The target is a hemerythrin family protein from a Rhodocyclaceae bacterium, possibly just one domain of it. Its site is a largely hydrophobic helical surface beside an N-terminal loop.

Target sequence: MDAKAPQDPHLDHGIQDALFRGLLAVLNSGQDASEMLAAVQNFSLRHFEAEEHLMARHGYPDTPAHRAEHRRLLGEVQAMCTRDPADPALADVVAGVMAQMRTHIDEVDKRLADYLRAQEAGAHRGTSD

Starting 63-residue minibinder: MDEKFIEAIMKQIEESEPYMDEETRKKARKLEKRFRRERKGGKPSKKLAFEIILFAAKVTLIN

Predicted structure:
């Protein structure tokens, strides 16, 4: 009935970043990257789905623009994952997608977090004045 | 990567155990035991840290 493991977007952002860094480490050491590529792709998809459910639940006004950014980033992740794992340019591609993901977290997800905090603060503050 | 982050992931894994099937829960408990053992010897190896991250990514969000 419910019983999926809890979603924690902040911990998810840490996991996602660590998966990207692990993927780079595997590539830079010349190891087979197939498992890490799949993990990054699958986790990114699930994480974005969880965020989109959170946005819908809270009526976040910027949901359409945020979802569009998710689709763009997933396209970058998918393109990254369809490259030959032995491609010598792959590490640079991965680093670029990771940088885009960090920017998304720092700016786009931050706006969602700020919105949710403002909703909570407004609910508590406005009743006495 | 850093110990506080891995500790947070292990806590989330422990909190998620009621939602896991028995085979997955056994794997989670083995990771917890290894984590405690390696922390006593300093800090968890990079290999163990990545195993914990991969496990969390597969279990916490894929279900």
């Amino acid at each position: 009935m419910d019983a999926k493991a809890p979603q924690d977007p902040h911990l998810d952002h840490g996991i996602q970043d660590a998966l990207f860094r692990g993927l780079l480490a595997v590539l830079n050491s010349g190891q087979d990257a197939s498992e890490m590529l799949a993990a990054v792709q699958n986790f990114s998809l699930r994480h974005f789905e969880a965020e989109e459910h959170l946005m819908a639940r809270h009526g976040y006004p910027d949901t359409p623009a945020h979802r569009a950014e998710h689709r763009r980033l997933l396209g970058e992740v998918q393109a990254m994952c369809t490259r030959d794992p032995a491609d010598p340019a792959l590490a640079d591609v991965v680093a670029g997608v990771m940088a885009q993901m960090r920017t998304h977290i720092d700016e786009v997800d931050k706006r969602l977090a700020d919105y949710l905090r403002a909703q909570e603060a407004g609910a508590h503050r406005g009743t006495s004045d | 990567m850093d110990e506080k982050f891995i500790e947070a992931i292990m806590k989330q894994i422990e909190e998620s155990e009621p939602y896991m099937d028995e085979e997955t829960r056994k794997k989670a408990r083995k990771l917890e035991k290894r984590f405690r053992r390696e922390r006593k010897g300093g800090k968890p190896s990079k290999k163990l840290a990545f195993e914990i991250i991969l496990f969390a990514a597969k279990v916490t969000l894929i279900n």

All structures and binding effects here are computed, not measured. The binder engages through its first and third helices. Each mutant is compared with the parent, the best design so far.

Binder F50 rests on target G22, L61 on target F43, and I62 grazes target K4. Hypothetically, would F50L, L61F and I62M together make binding worse or better? Better, by prediction, and all three are kept. L50 meets target M36 and M62 has no steady partner. F61 lies against target F43, R46 and H47, with a backbone hydrogen bond to R46. The broad ring plausibly suits this patch, though its contribution is not isolated.

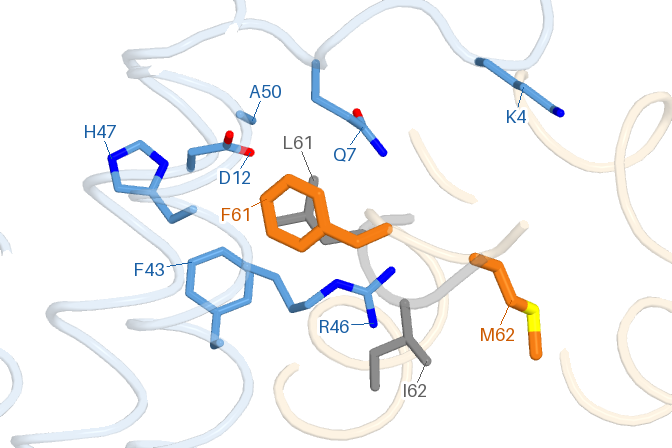
L61F and I62M near target K4, F43, R46 and H47, with old side chains gray, new ones orange and target residues blue. Dashes in these pictures mark polar contacts in a single prediction; the description keeps to bonds found in a majority of the models.

Is predicted binding preserved, improved or reduced by Q12N, L50N and F61L, where the old residues touch target L11, M36 and the F43 patch respectively? Greatly reduced. N12 still reaches L11, but N50 loses M36, and L61 trades F43 and H47 for target N42. Shrinking two hydrophobic side chains probably leaves less surface buried.

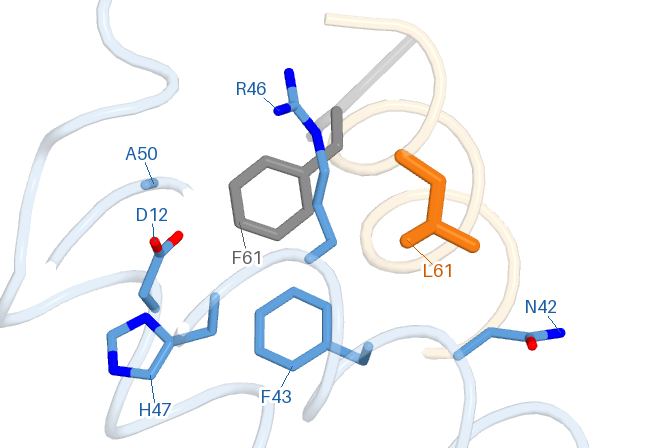
F61L near target N42, F43, R46 and H47.

Binder Q12 touches target L11, K58 forms a salt bridge with target E35, and F61 covers its patch. Do Q12M, K58D and F61Q make the modelled association less stable? Yes. M12 keeps L11, but Q61 misses H47 and the salt bridge disappears. Aspartate may also be repelled by the like-charged E35.

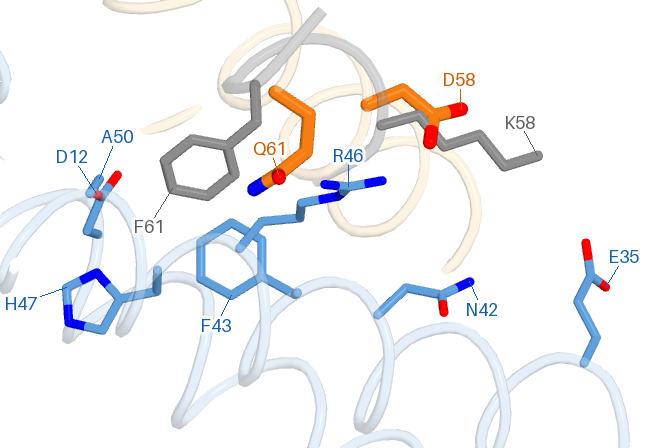
F61Q and K58D near target E35, F43, R46 and H47.

Binder I53 sits on target A18 and L19, and L54 on target M36. Is the I53M, L54N mutant worth synthesizing for tighter binding? No, it is expected to bind far worse. No reliable pose emerges, so new contacts are unknown. Polar asparagine is plausibly a poor partner for methionine, though I53M may share the blame.

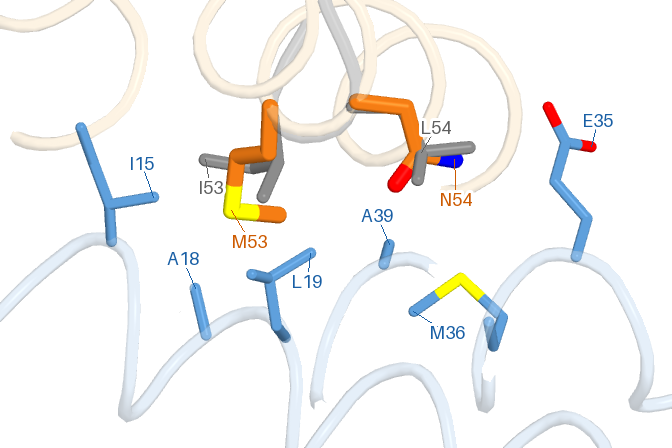
I53M and L54N laid onto the parent's pose, near target A18, L19 and M36.

Would L50A and F61L, changing the residues on target M36 and the F43 patch, make predicted binding worse or better? Much worse, with the binder's placement left uncertain. Both substitutions remove hydrophobic bulk, which may weaken both ends of the third helix at once.

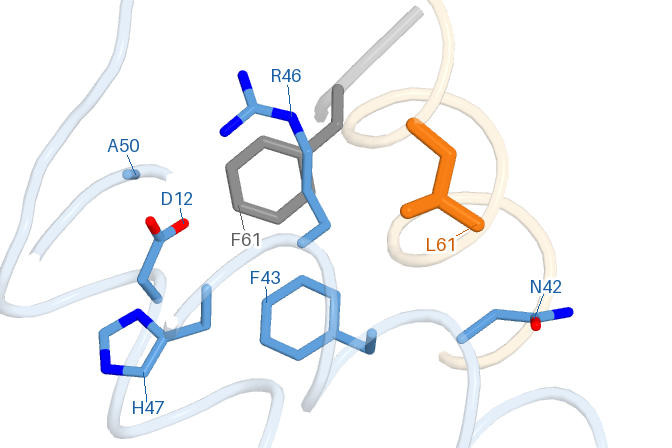
F61L beside target F43, R46 and H47.

Is modelled binding preserved, improved or reduced when I53M alters the contact with target A18 and L19, and F61I the contact with the F43 patch? Sharply reduced, again without a trustworthy pose. Isoleucine is hydrophobic, but its branched shape may be no substitute for a flat ring.

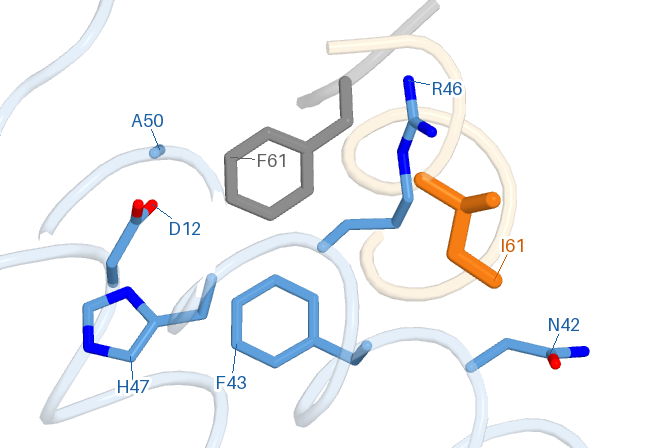
F61I near target F43, R46 and H47.

Binder I9 touches target L11 and I15, while A57 nestles against target L19 and F43, near F61 on its patch. Do I9H, A57M and F61D make the predicted association less stable? Yes, far less, and no dependable arrangement is found. Methionine may crowd alanine's space, while the other substitutions bring polarity to hydrophobic contacts.

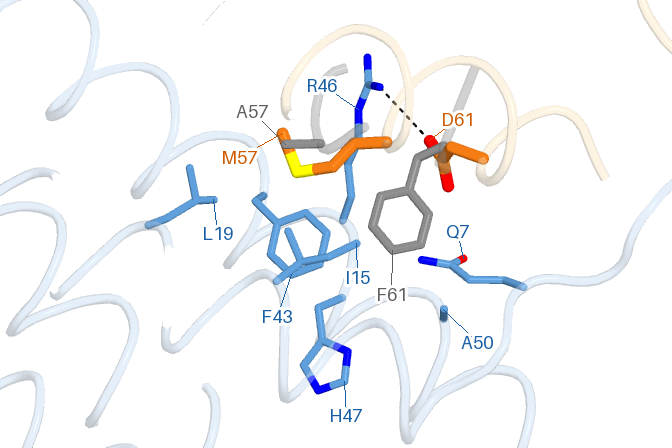
F61D and A57M near target L19, F43, R46 and H47.

Neither A8 nor S16 of the binder has a steady target contact. Is the A8R, S16N mutant worth making? Yes, it is predicted to bind better and becomes the parent. R8 forms a salt bridge with target D8 and lies along target L11. N16 only brushes target K4, which binder Y19 now contacts too. Arginine's long stem and charged tip probably suit these adjacent nonpolar and acidic residues.

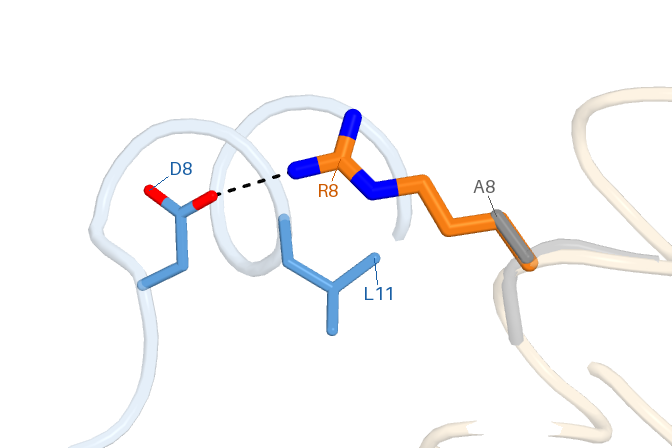
A8R near target D8 and L11.

With binder F61 on the F43 patch and M62 skimming target K4, would F61Y and M62I make computed binding worse or better? Worse. Y61 keeps F43, R46 and H47, adds target A50 and hydrogen-bonds to target D12, while I62 still skims K4. However, the backbone bond to R46 and binder R8's salt bridge are lost. Accommodating the hydroxyl may cost more than it returns, though the contacts do not settle this.

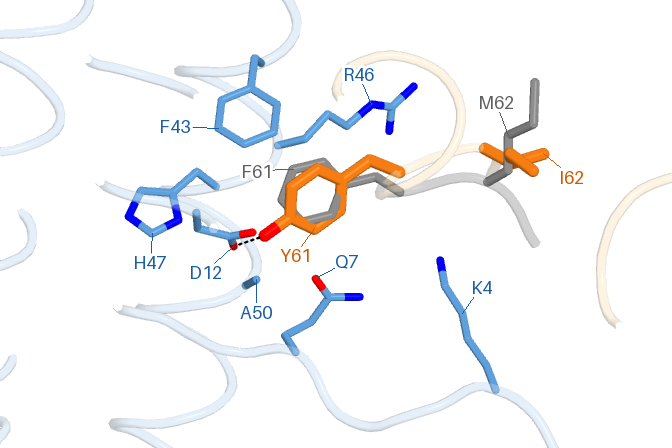
F61Y and M62I near target K4, D12, F43, R46 and H47.

Binder M1 touches target A18, A56 grazes target I15, and F61 holds its patch. Is predicted binding preserved, improved or reduced by M1I, A56K and F61I? Heavily reduced. I1 leaves A18, K56 presses on I15, and I61 reaches target N42 and F43 but not R46 or H47. Losing the ring and bringing a charge beside I15 could both hurt.

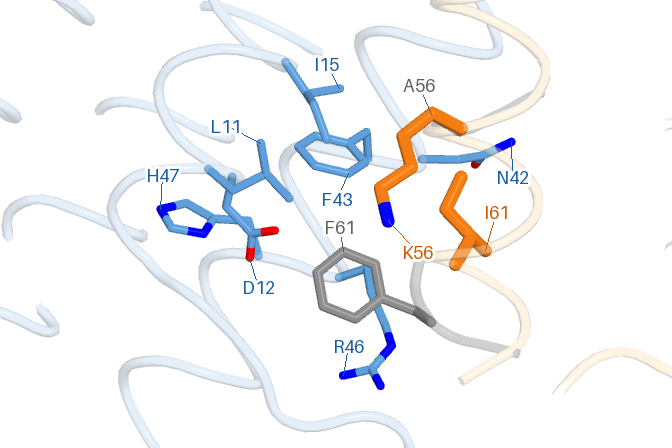
F61I and A56K near target I15, N42, F43, R46 and H47.

Binder I9 contacts target L11 and I15, and Q12 contacts L11. Do I9L and Q12H make the modelled association less stable? No, it becomes more stable, and both carry forward. L9 keeps only I15, and H12 stays on L11. Elsewhere, binder N16 gains a hydrogen bond to target K4, L50 shifts from target M36 to G22, and R8 loses its salt bridge. The helix may sit more comfortably, but these mixed changes offer no clear explanation.

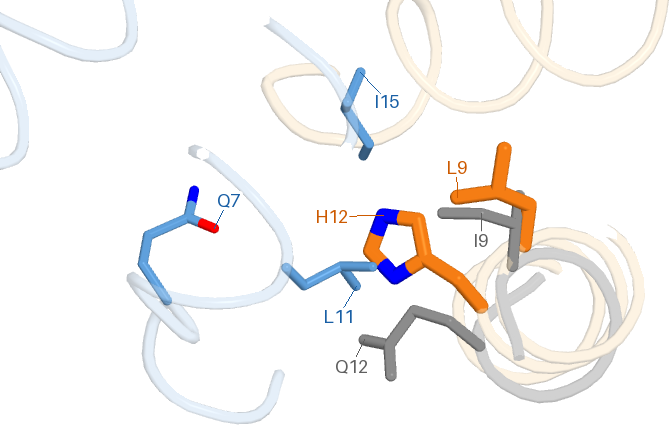
I9L and Q12H near target L11 and I15.

Binder E3 and F35 make no lasting contact with the target. Is the E3Q, F35Y mutant worth synthesizing? Probably not, as predicted binding looks about the same, so the parent stays. Neither new residue engages the target, which likely explains the indifference.

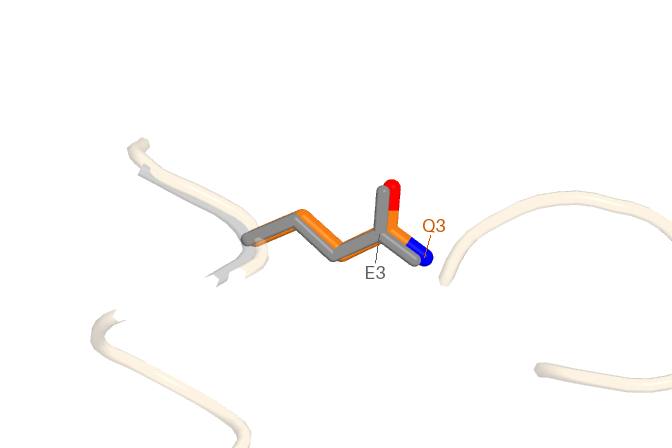
E3Q, with no target residue close enough to draw.

Binder N16 hydrogen-bonds to target K4, A57 faces target L19 and F43, and F61 covers its patch. Would N16I, A57W and F61D make predicted binding worse or better? Far worse, with no credible pose. Isoleucine's side chain cannot hydrogen-bond, tryptophan probably overfills position 57, and aspartate cannot replace a ring's surface.

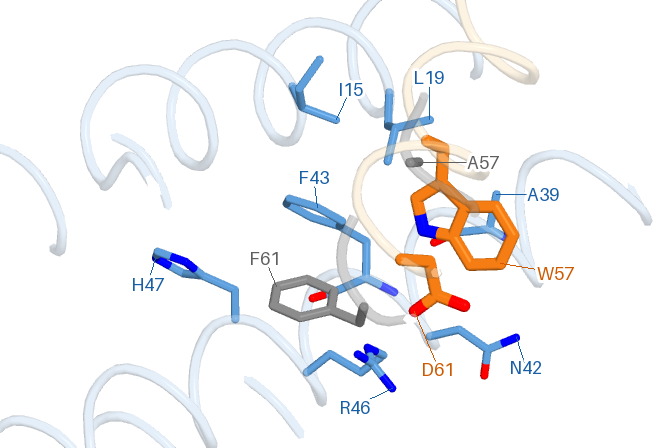
A57W and F61D near target L19, F43, R46 and H47.

Binder R8 lies on target L11, L54 on target E35 and M36, and V59 just reaches target K4. Is computed binding preserved, improved or reduced by R8E, L54F and V59S? Strongly reduced. F54 adds target A39, but E8 and S59 have no steady partners, and hydrogen bonds from binder N16 and T60 to K4 vanish. Glutamate near target D8 and a loosened hold on the loop are plausible causes.

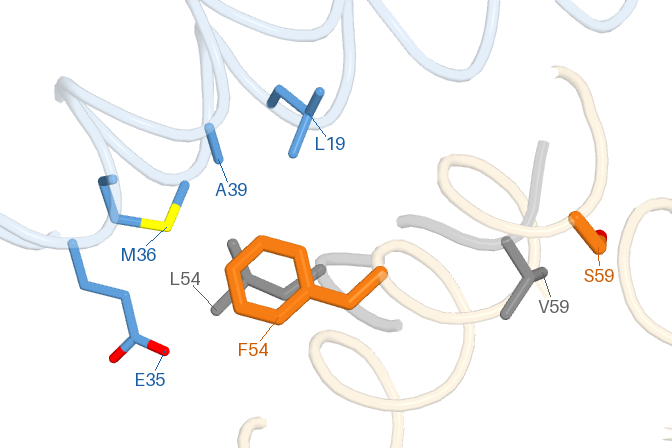
L54F and V59S with target L19, E35, M36 and A39.

Binder I53 rests on target A18 and L19, while K46 and F55 lack steady contacts. Do K46Q, I53L and F55L make the predicted association less stable? No, stability rises, and this becomes the parent. L53 extends to target I15, and binder F5 gains A18. Q46 merely brushes target A25, and L55 stays uninvolved. Leucine's shape may fit this hydrophobic stretch better, though the credit cannot be separated.

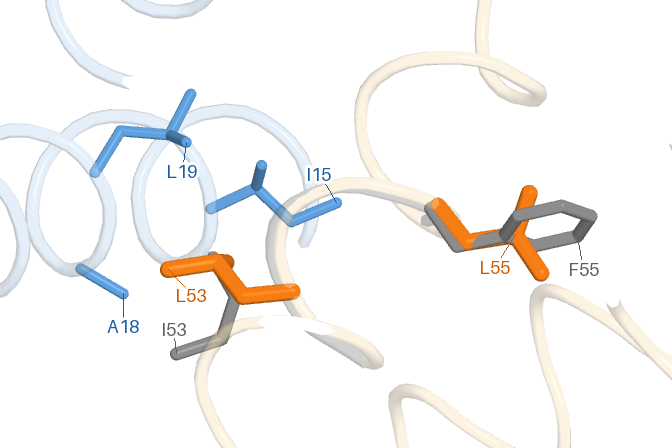
I53L and F55L near target I15, A18 and L19.

Binder L9 touches target I15, and F61 now meets target Q7 as well as its patch. Is the L9Y, F61M mutant worth making? No, binding is expected to be much worse. Y9 adds target L11 and A18 and hydrogen-bonds to target G14's backbone, but binder F5 loses G14, I15 and A18. M61 gives up Q7 and H47. Tyrosine apparently gains its contacts by displacing a neighbour.

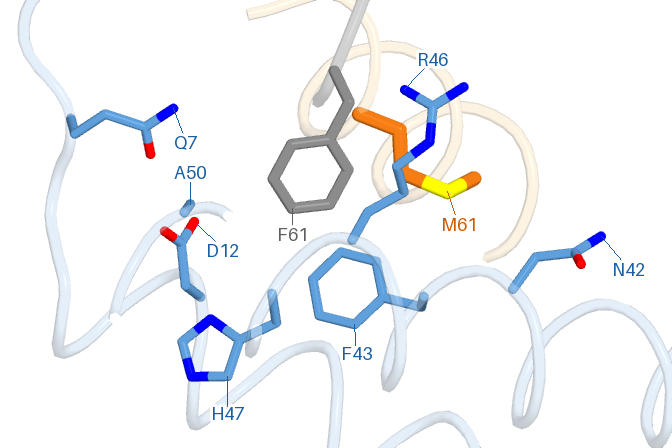
F61M near target Q7, N42, F43, R46 and H47.

The best design, predicted to bind far better than the start and with a confidently modelled interface, carries A8R, I9L, Q12H, S16N, K46Q, F50L, I53L, F55L, L61F and I62M.

Final sequence: MDEKFIERLMKHIEENEPYMDEETRKKARKLEKRFRRERKGGKPSQKLALEILLLAAKVTFMN

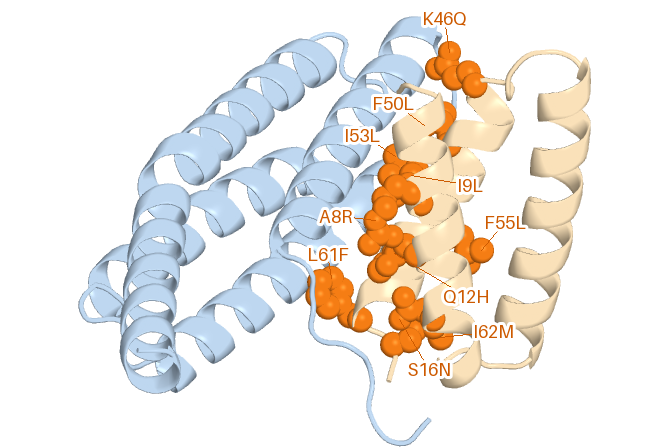
The final complex, with the target pale blue, the binder pale orange and side chains that differ from the start as orange spheres.

The predictions favor a hydrophobic centre, with binder F5, L9 and L53 around target I15, L54 on target M36, and a small A57 against target L19 and F43. They favor phenylalanine at binder position 61 for target F43, R46 and H47. Every mutant replacing it fared worse, even with tyrosine, although each carried other substitutions.

At the edges, they favor binder R8 and H12 over target L11, a positive K58 near target E35, and hydrogen bonds to target K4 from binder N16 and backbone-level contacts involving Y19, V59, T60 and M62. They disfavor bulk at binder positions 9 and 57, acidic residues at 8, 58 and 61, and small or polar residues at 50 and 54, all judged from combined substitutions.